Nanobody variants against Clostridium UspA

Target, the universal stress protein UspA from Clostridium: MQQSIILVCITNQVDGEKLIKEGYCMADKGNLKLKILNIQNSKQSKNIKDTRLEYLFGVCKFLNVDMQVYWGNNFSDIVIDYINRNKIKQLLLGRIPKSEQDNFISKIQETFPSIQVFIQN

Starting nanobody, numbered sequentially along the chain: EVKLVESGGGLVQPGGSLRLSCAASGSTSRIFTMGWYRQTPGKQRDLVADINPFGSTNYGDSVKGRFTISRDNTKNTVYLQMNSLKPEDTAVYYCYGRNFLDNEYWGQGTQVTVSS

All structures and effects on binding described here are computed, and only experiments could confirm them.

1. What does F54Y+L101N do to the starting nanobody, our first template? The pair is predicted to be harmful. In the template, F54 in CDR2 rests against target Y55, G58 and V59, while L101 in CDR3 lies against target Y24 and C25. The model cannot place the variant reliably, perhaps because both mutations bring polar groups to largely nonpolar contacts.

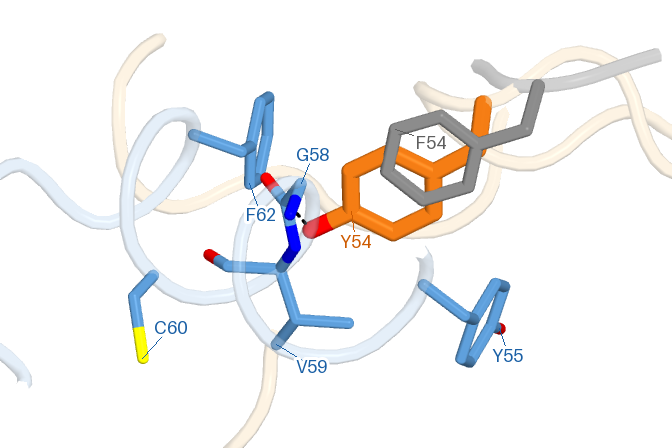
F54Y beside target Y55, G58, V59 and F62, with the old side chain gray, the new one orange and target residues blue. Only one of the repeated predictions is pictured each time, with dashes for its possible hydrogen bonds; the text goes by what most predictions agree on, which may be fewer bonds.

2. How does N52T+L101F fare? It is less likely to bind, by the model. N52 in CDR2 only grazes target Y55, whereas L101 has a firmer seat on target Y24 and C25. A rigid phenyl ring may fit that seat poorly, but the variant's position is uncertain and either mutation could be responsible.

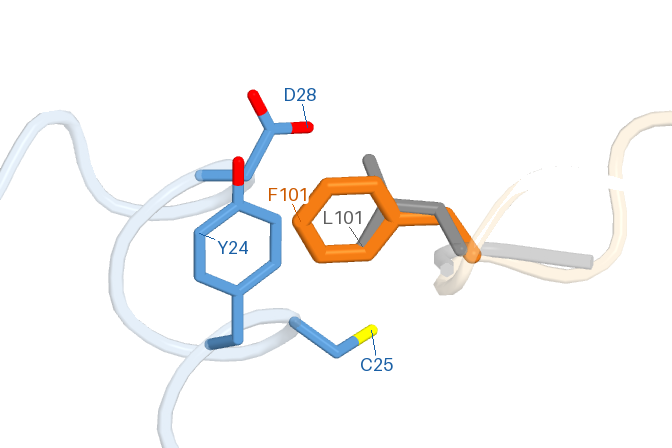
L101F overlaid on the template's pose, near target Y24, C25 and D28.

3. What comes of I31V+F54W+F100Y+D102N? The set is predicted to be harmful. I31 in CDR1 merely brushes target F62, and tryptophan adds bulk at binder position 54. In CDR3, F100 spans target E17, I20, K21, Y24, V59 and L63, and D102 forms a salt bridge with target K21 that neutral asparagine cannot keep. No dependable arrangement emerges to separate these effects.

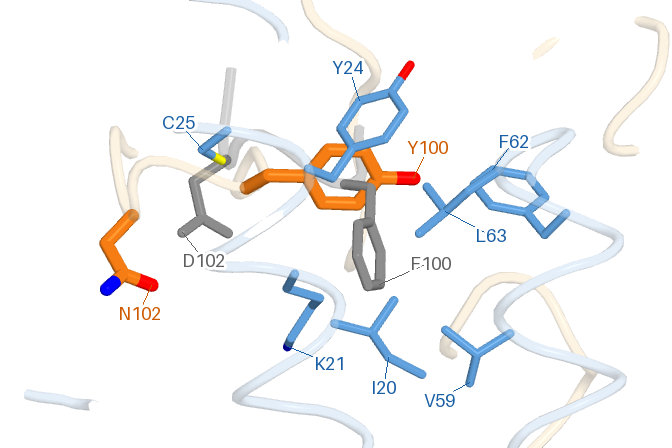
F100Y and D102N near target I20, K21, Y24, V59 and L63.

4. What happens with N52D+F54I? This variant is much more likely to bind, by the model, and becomes the template. Where N52 hardly reached target Y55, D52 makes a hydrogen bond to it. I54 touches the same target residues as the phenylalanine did, Y55, G58 and V59, and F32 in CDR1 gains contact with target V59. A smaller side chain may let the loops settle closer to the helix, though the two mutations share the credit.

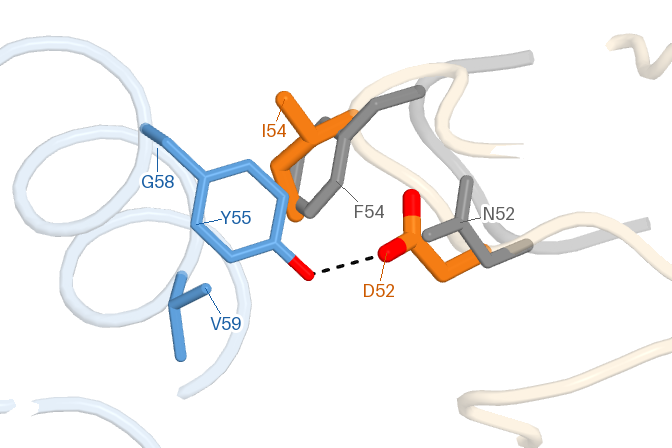
F54I and N52D beside target Y55, G58 and V59.

5. What is the effect of S29R+F100Y+N103H? It is predicted to be helpful, and all three mutations join the template. S29 in CDR1 has no lasting contact, but the long, positive R29 forms a salt bridge with target D28. Y100 keeps target K21, Y24, V59 and L63 while giving up I20, and binder position 103 makes no stable contact before or after. The new charge pair is a plausible, though unproven, source of the gain.

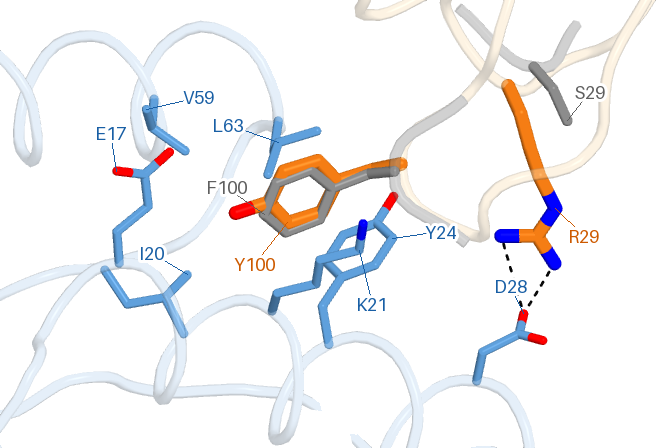
F100Y and S29R with target K21, Y24, D28, V59 and L63.

6. Where does R29L+F32M+P53I leave the design? It is far less likely to bind, by the model. Leucine cannot pair with target D28 as R29 does. Methionine replaces the F32 ring lying against target V59 and F62, and isoleucine replaces P53, which touches target F62 and may stiffen CDR2. The resulting complex is too uncertain to interpret.

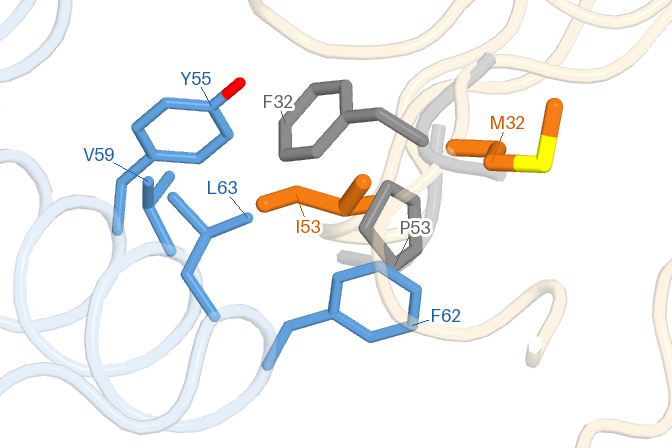
P53I and F32M overlaid on the template's pose, near target V59 and F62.

7. How does the model judge R30P+D52L+P53Y+I54T? It predicts the combination to be very harmful and finds no clear binding position. R30 in CDR1 and P53 both lean on target F62, and moving a proline from one loop to the other could reshape both. Leucine also lacks the carboxylate that D52 offers target Y55, while threonine makes the I54 contact more polar.

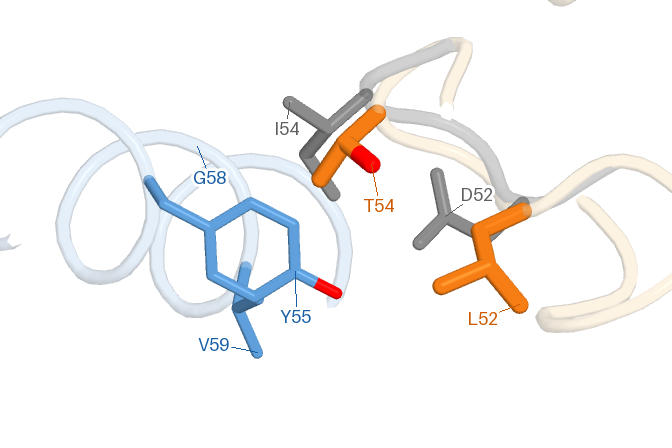
I54T and D52L overlaid on the template's pose, beside target Y55, G58 and V59.

8. What follows from I31F+F32M+D52Y? Binding becomes much less likely, by the model, with no trustworthy placement. The mutations put a ring at binder position 31, which scarcely meets target F62, and remove the one that covers target V59 and F62. Tyrosine can form hydrogen bonds, but is probably too long to reproduce the one between D52 and target Y55.

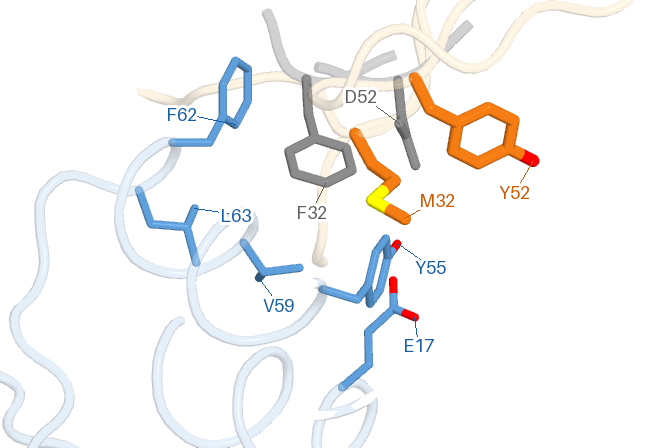
F32M and D52Y near target Y55, V59 and F62.

9. What about I31L+R98E? The pair is predicted to be strongly harmful. I31 is peripheral, and R98 in CDR3 sits close to target K21, another positive charge, so glutamate might be expected to turn repulsion into attraction. Yet the model no longer settles on a complex. The template's contacts do not explain this result.

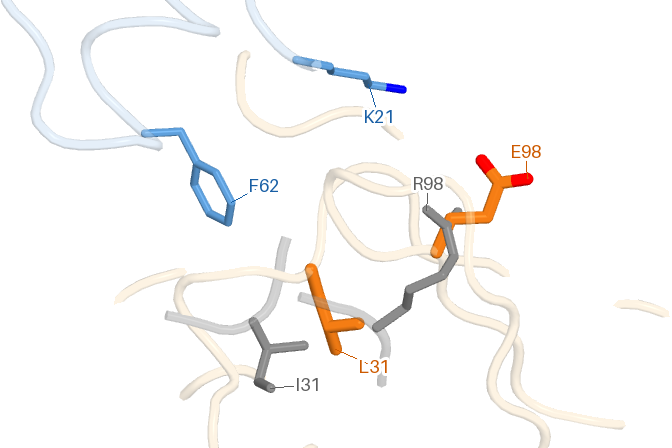
I31L and R98E with target K21 and F62.

10. What does I31L+T33I+I54V+N99T bring? It is more likely to bind, by the model, and is carried forward as the template. V54 covers target Y55, G58 and V59 with one carbon fewer than isoleucine. L31 still only skims target F62, binder positions 33 and 99 remain without stable contacts, and Y100 loses touch with target V59. These contacts do not account for the gain, but the acceptance of L31 casts suspicion on R98E in variant 9.

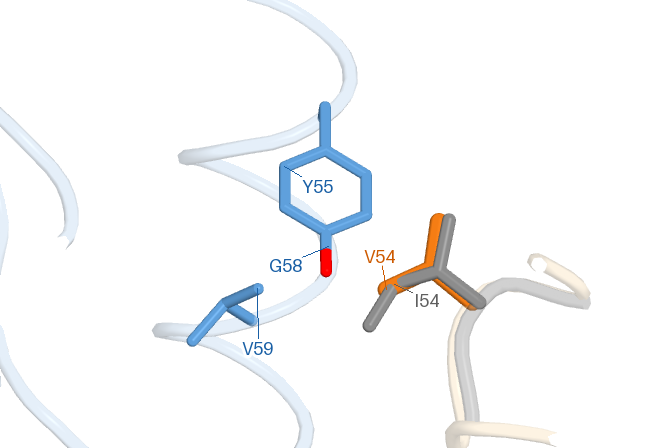
I54V beside target Y55, G58 and V59.

11. How does R29I+F32W+V54F+Y100F turn out? It is predicted to be very harmful, and its placement is unresolved. The salt bridge from R29 to target D28 cannot survive, and larger side chains at binder positions 32 and 54 may crowd the surface around target V59. Y100, which lies against target K21, Y24 and L63, also loses its hydroxyl.

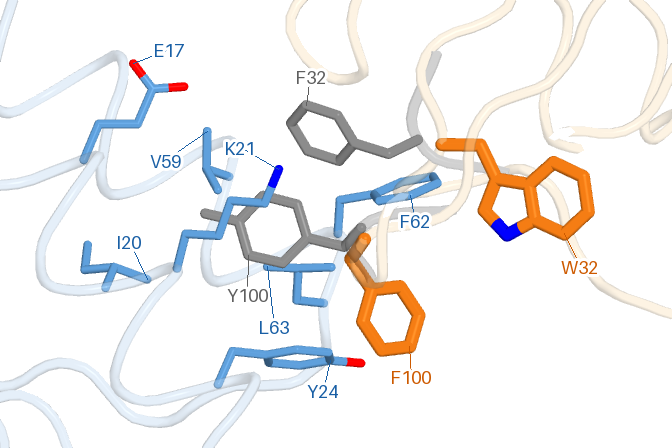
Y100F and F32W overlaid on the template's pose, near target K21, Y24, V59 and F62.

12. What does the model make of R30T+F32Y+L101Y? It finds the variant far less likely to bind and cannot locate it with confidence. Threonine may be too short to reach target F62 as R30 does, and F32Y adds a hydroxyl near nonpolar target V59 and F62. L101, now touching target Y24, C25 and D28, again gives way to a ring.

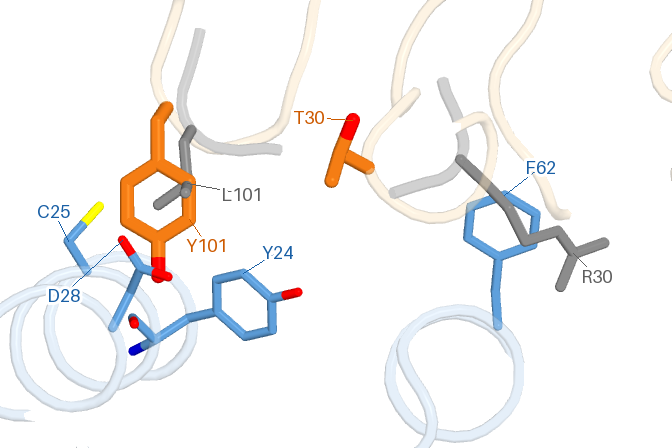
L101Y and R30T overlaid on the template's pose, near target Y24, C25, D28 and F62.

13. What is the result of R30F+F32Y? This pair is predicted to be severely harmful. Both original CDR1 residues touch target F62, and two aromatic replacements might seem good partners for it, but no convincing complex forms. F32Y is shared with the previous variant, yet R30 changes in both, so neither position can be singled out.

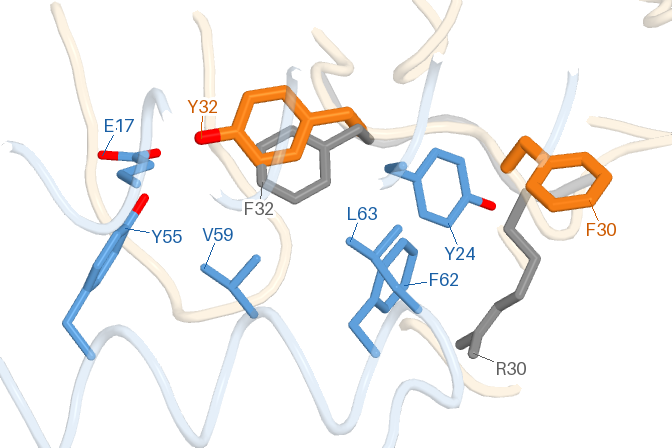
R30F and F32Y overlaid on the template's pose, near target V59 and F62.

14. How does R29L+V54L+Y100G compare with the template? It is much less likely to bind, by the model. Glycine removes the whole ring that meets target K21, Y24 and L63, and may loosen CDR3. The charge facing target D28 goes too, and leucine changes the shape presented to target G58. Any of these could explain why the pose becomes uncertain.

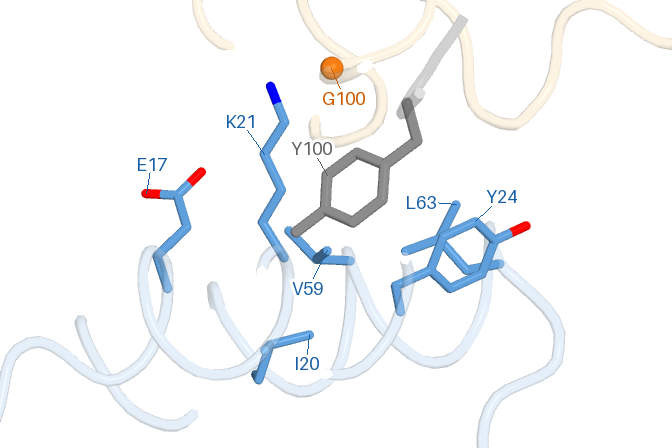
Y100G overlaid on the template's pose, near target K21, Y24 and L63.

15. What happens with R30N+V54L? A large harmful effect is predicted, with no reliable geometry. Asparagine shortens the side chain that rests on target F62. Leucine is nonpolar like V54 but branches farther from the backbone, which may suit the patch at target Y55, G58 and V59 less well than valine or isoleucine. The two effects cannot be separated here.

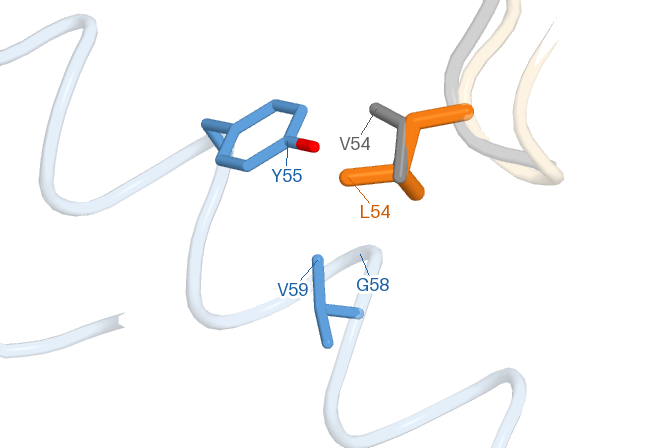
V54L overlaid on the template's pose, beside target Y55, G58 and V59.

16. What does R29L+Y100I+D102Y do? It makes binding far less likely, by the model, and leaves the nanobody's position in doubt. Both salt bridges, R29 to target D28 and D102 to target K21, lose their binder charge. Isoleucine probably also lacks the reach of Y100 across target K21, Y24 and L63.

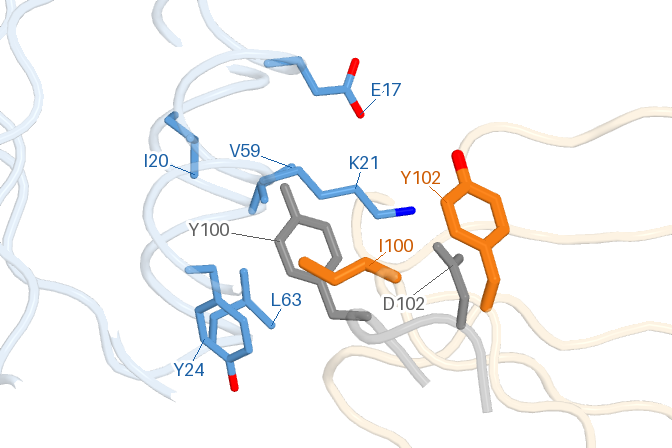
Y100I and D102Y overlaid on the template's pose, near target K21, Y24 and L63.

17. How does R29K+R30S+L31G+D102F perform? The set is predicted to be very harmful, and the model offers no firm arrangement. Lysine keeps a positive charge for target D28, but phenylalanine cannot form the salt bridge to target K21. Serine and glycine strip away side-chain bulk near target F62 and may make CDR1 more flexible.

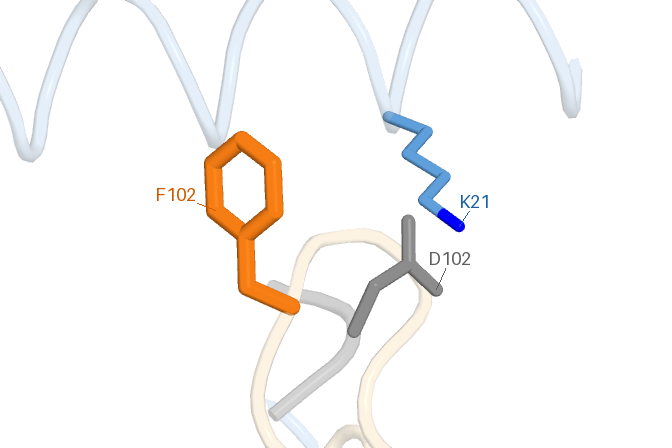
D102F overlaid on the template's pose, beside target K21.

18. What comes of V54F+T99N+Y100F, which restores three starting residues? The variant is much less likely to bind, by the model. F54 still meets target Y55, G58 and V59, N99 has no stable contact, and F100 regains target I20 and V59. However, D52 loses its hydrogen bond to target Y55, F32 loses target V59, and framework N73 loses target F62. This partly mirrors variant 4 and suggests that a ring at binder position 54 holds its neighbors away from the helix.

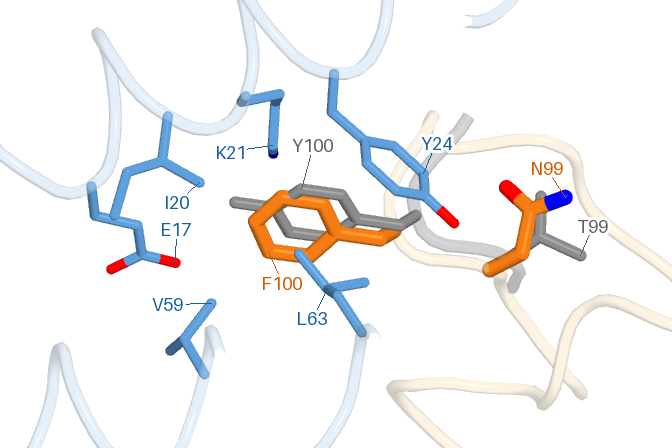
Y100F and T99N near target I20, K21, Y24, V59 and L63.

19. What is the effect of D52L+P53Y+V54A+S56T, all in CDR2? It is predicted to be strongly harmful, with no well-defined complex. Leucine cannot keep the hydrogen bond from D52 to target Y55, tyrosine replaces the compact proline beside target F62, and alanine may be too small to cover target Y55, G58 and V59. S56 has only a glancing contact with target Y55, so its replacement may matter least.

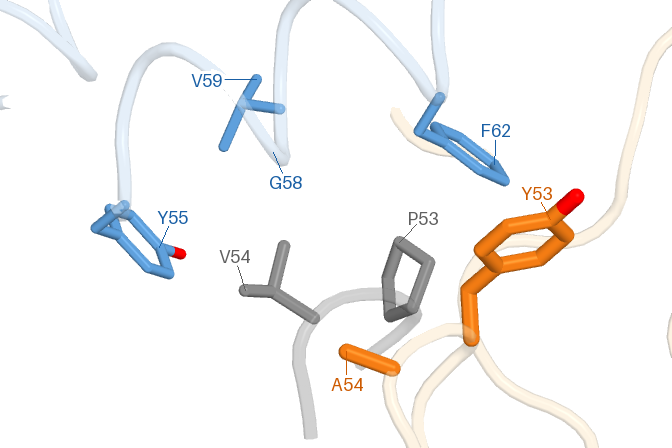
V54A and P53Y overlaid on the template's pose, near target Y55, G58, V59 and F62.

The best design overall is variant 10, which is much more likely to bind than the starting nanobody, by the model, and has a confidently predicted interface. It carries S29R+I31L+T33I+N52D+F54V+N99T+F100Y+N103H.

Its sequence: EVKLVESGGGLVQPGGSLRLSCAASGSTRRLFIMGWYRQTPGKQRDLVADIDPVGSTNYGDSVKGRFTISRDNTKNTVYLQMNSLKPEDTAVYYCYGRTYLDHEYWGQGTQVTVSS

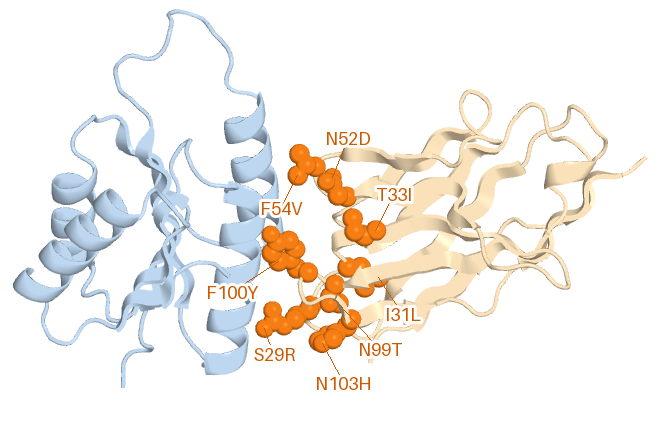
The final complex, with the target pale blue, the binder pale orange and side chains that differ from the start as orange spheres.

The predictions favor a binder that covers two helical stretches of UspA with nonpolar contacts supported by a few polar links. At target Y55, G58 and V59, they favor valine or isoleucine at binder position 54, with aspartate at 52 hydrogen bonding to target Y55. Target F62 is met by binder R30, F32, P53 and N73. On the other stretch, they favor an aromatic ring at binder position 100, tyrosine in the best design, against target K21 and Y24 and reaching L63. Leucine at 101 lies beside target Y24 and C25, while binder R29 and D102 pair with target D28 and K21.

The predictions argue against rings at binder position 54, removal of either salt bridge, and replacement of binder R30, F32, P53 or L101. They give no support to reversing the charge of binder R98, despite its closeness to target K21. Every variant combines several mutations, so these preferences for individual positions remain inferences.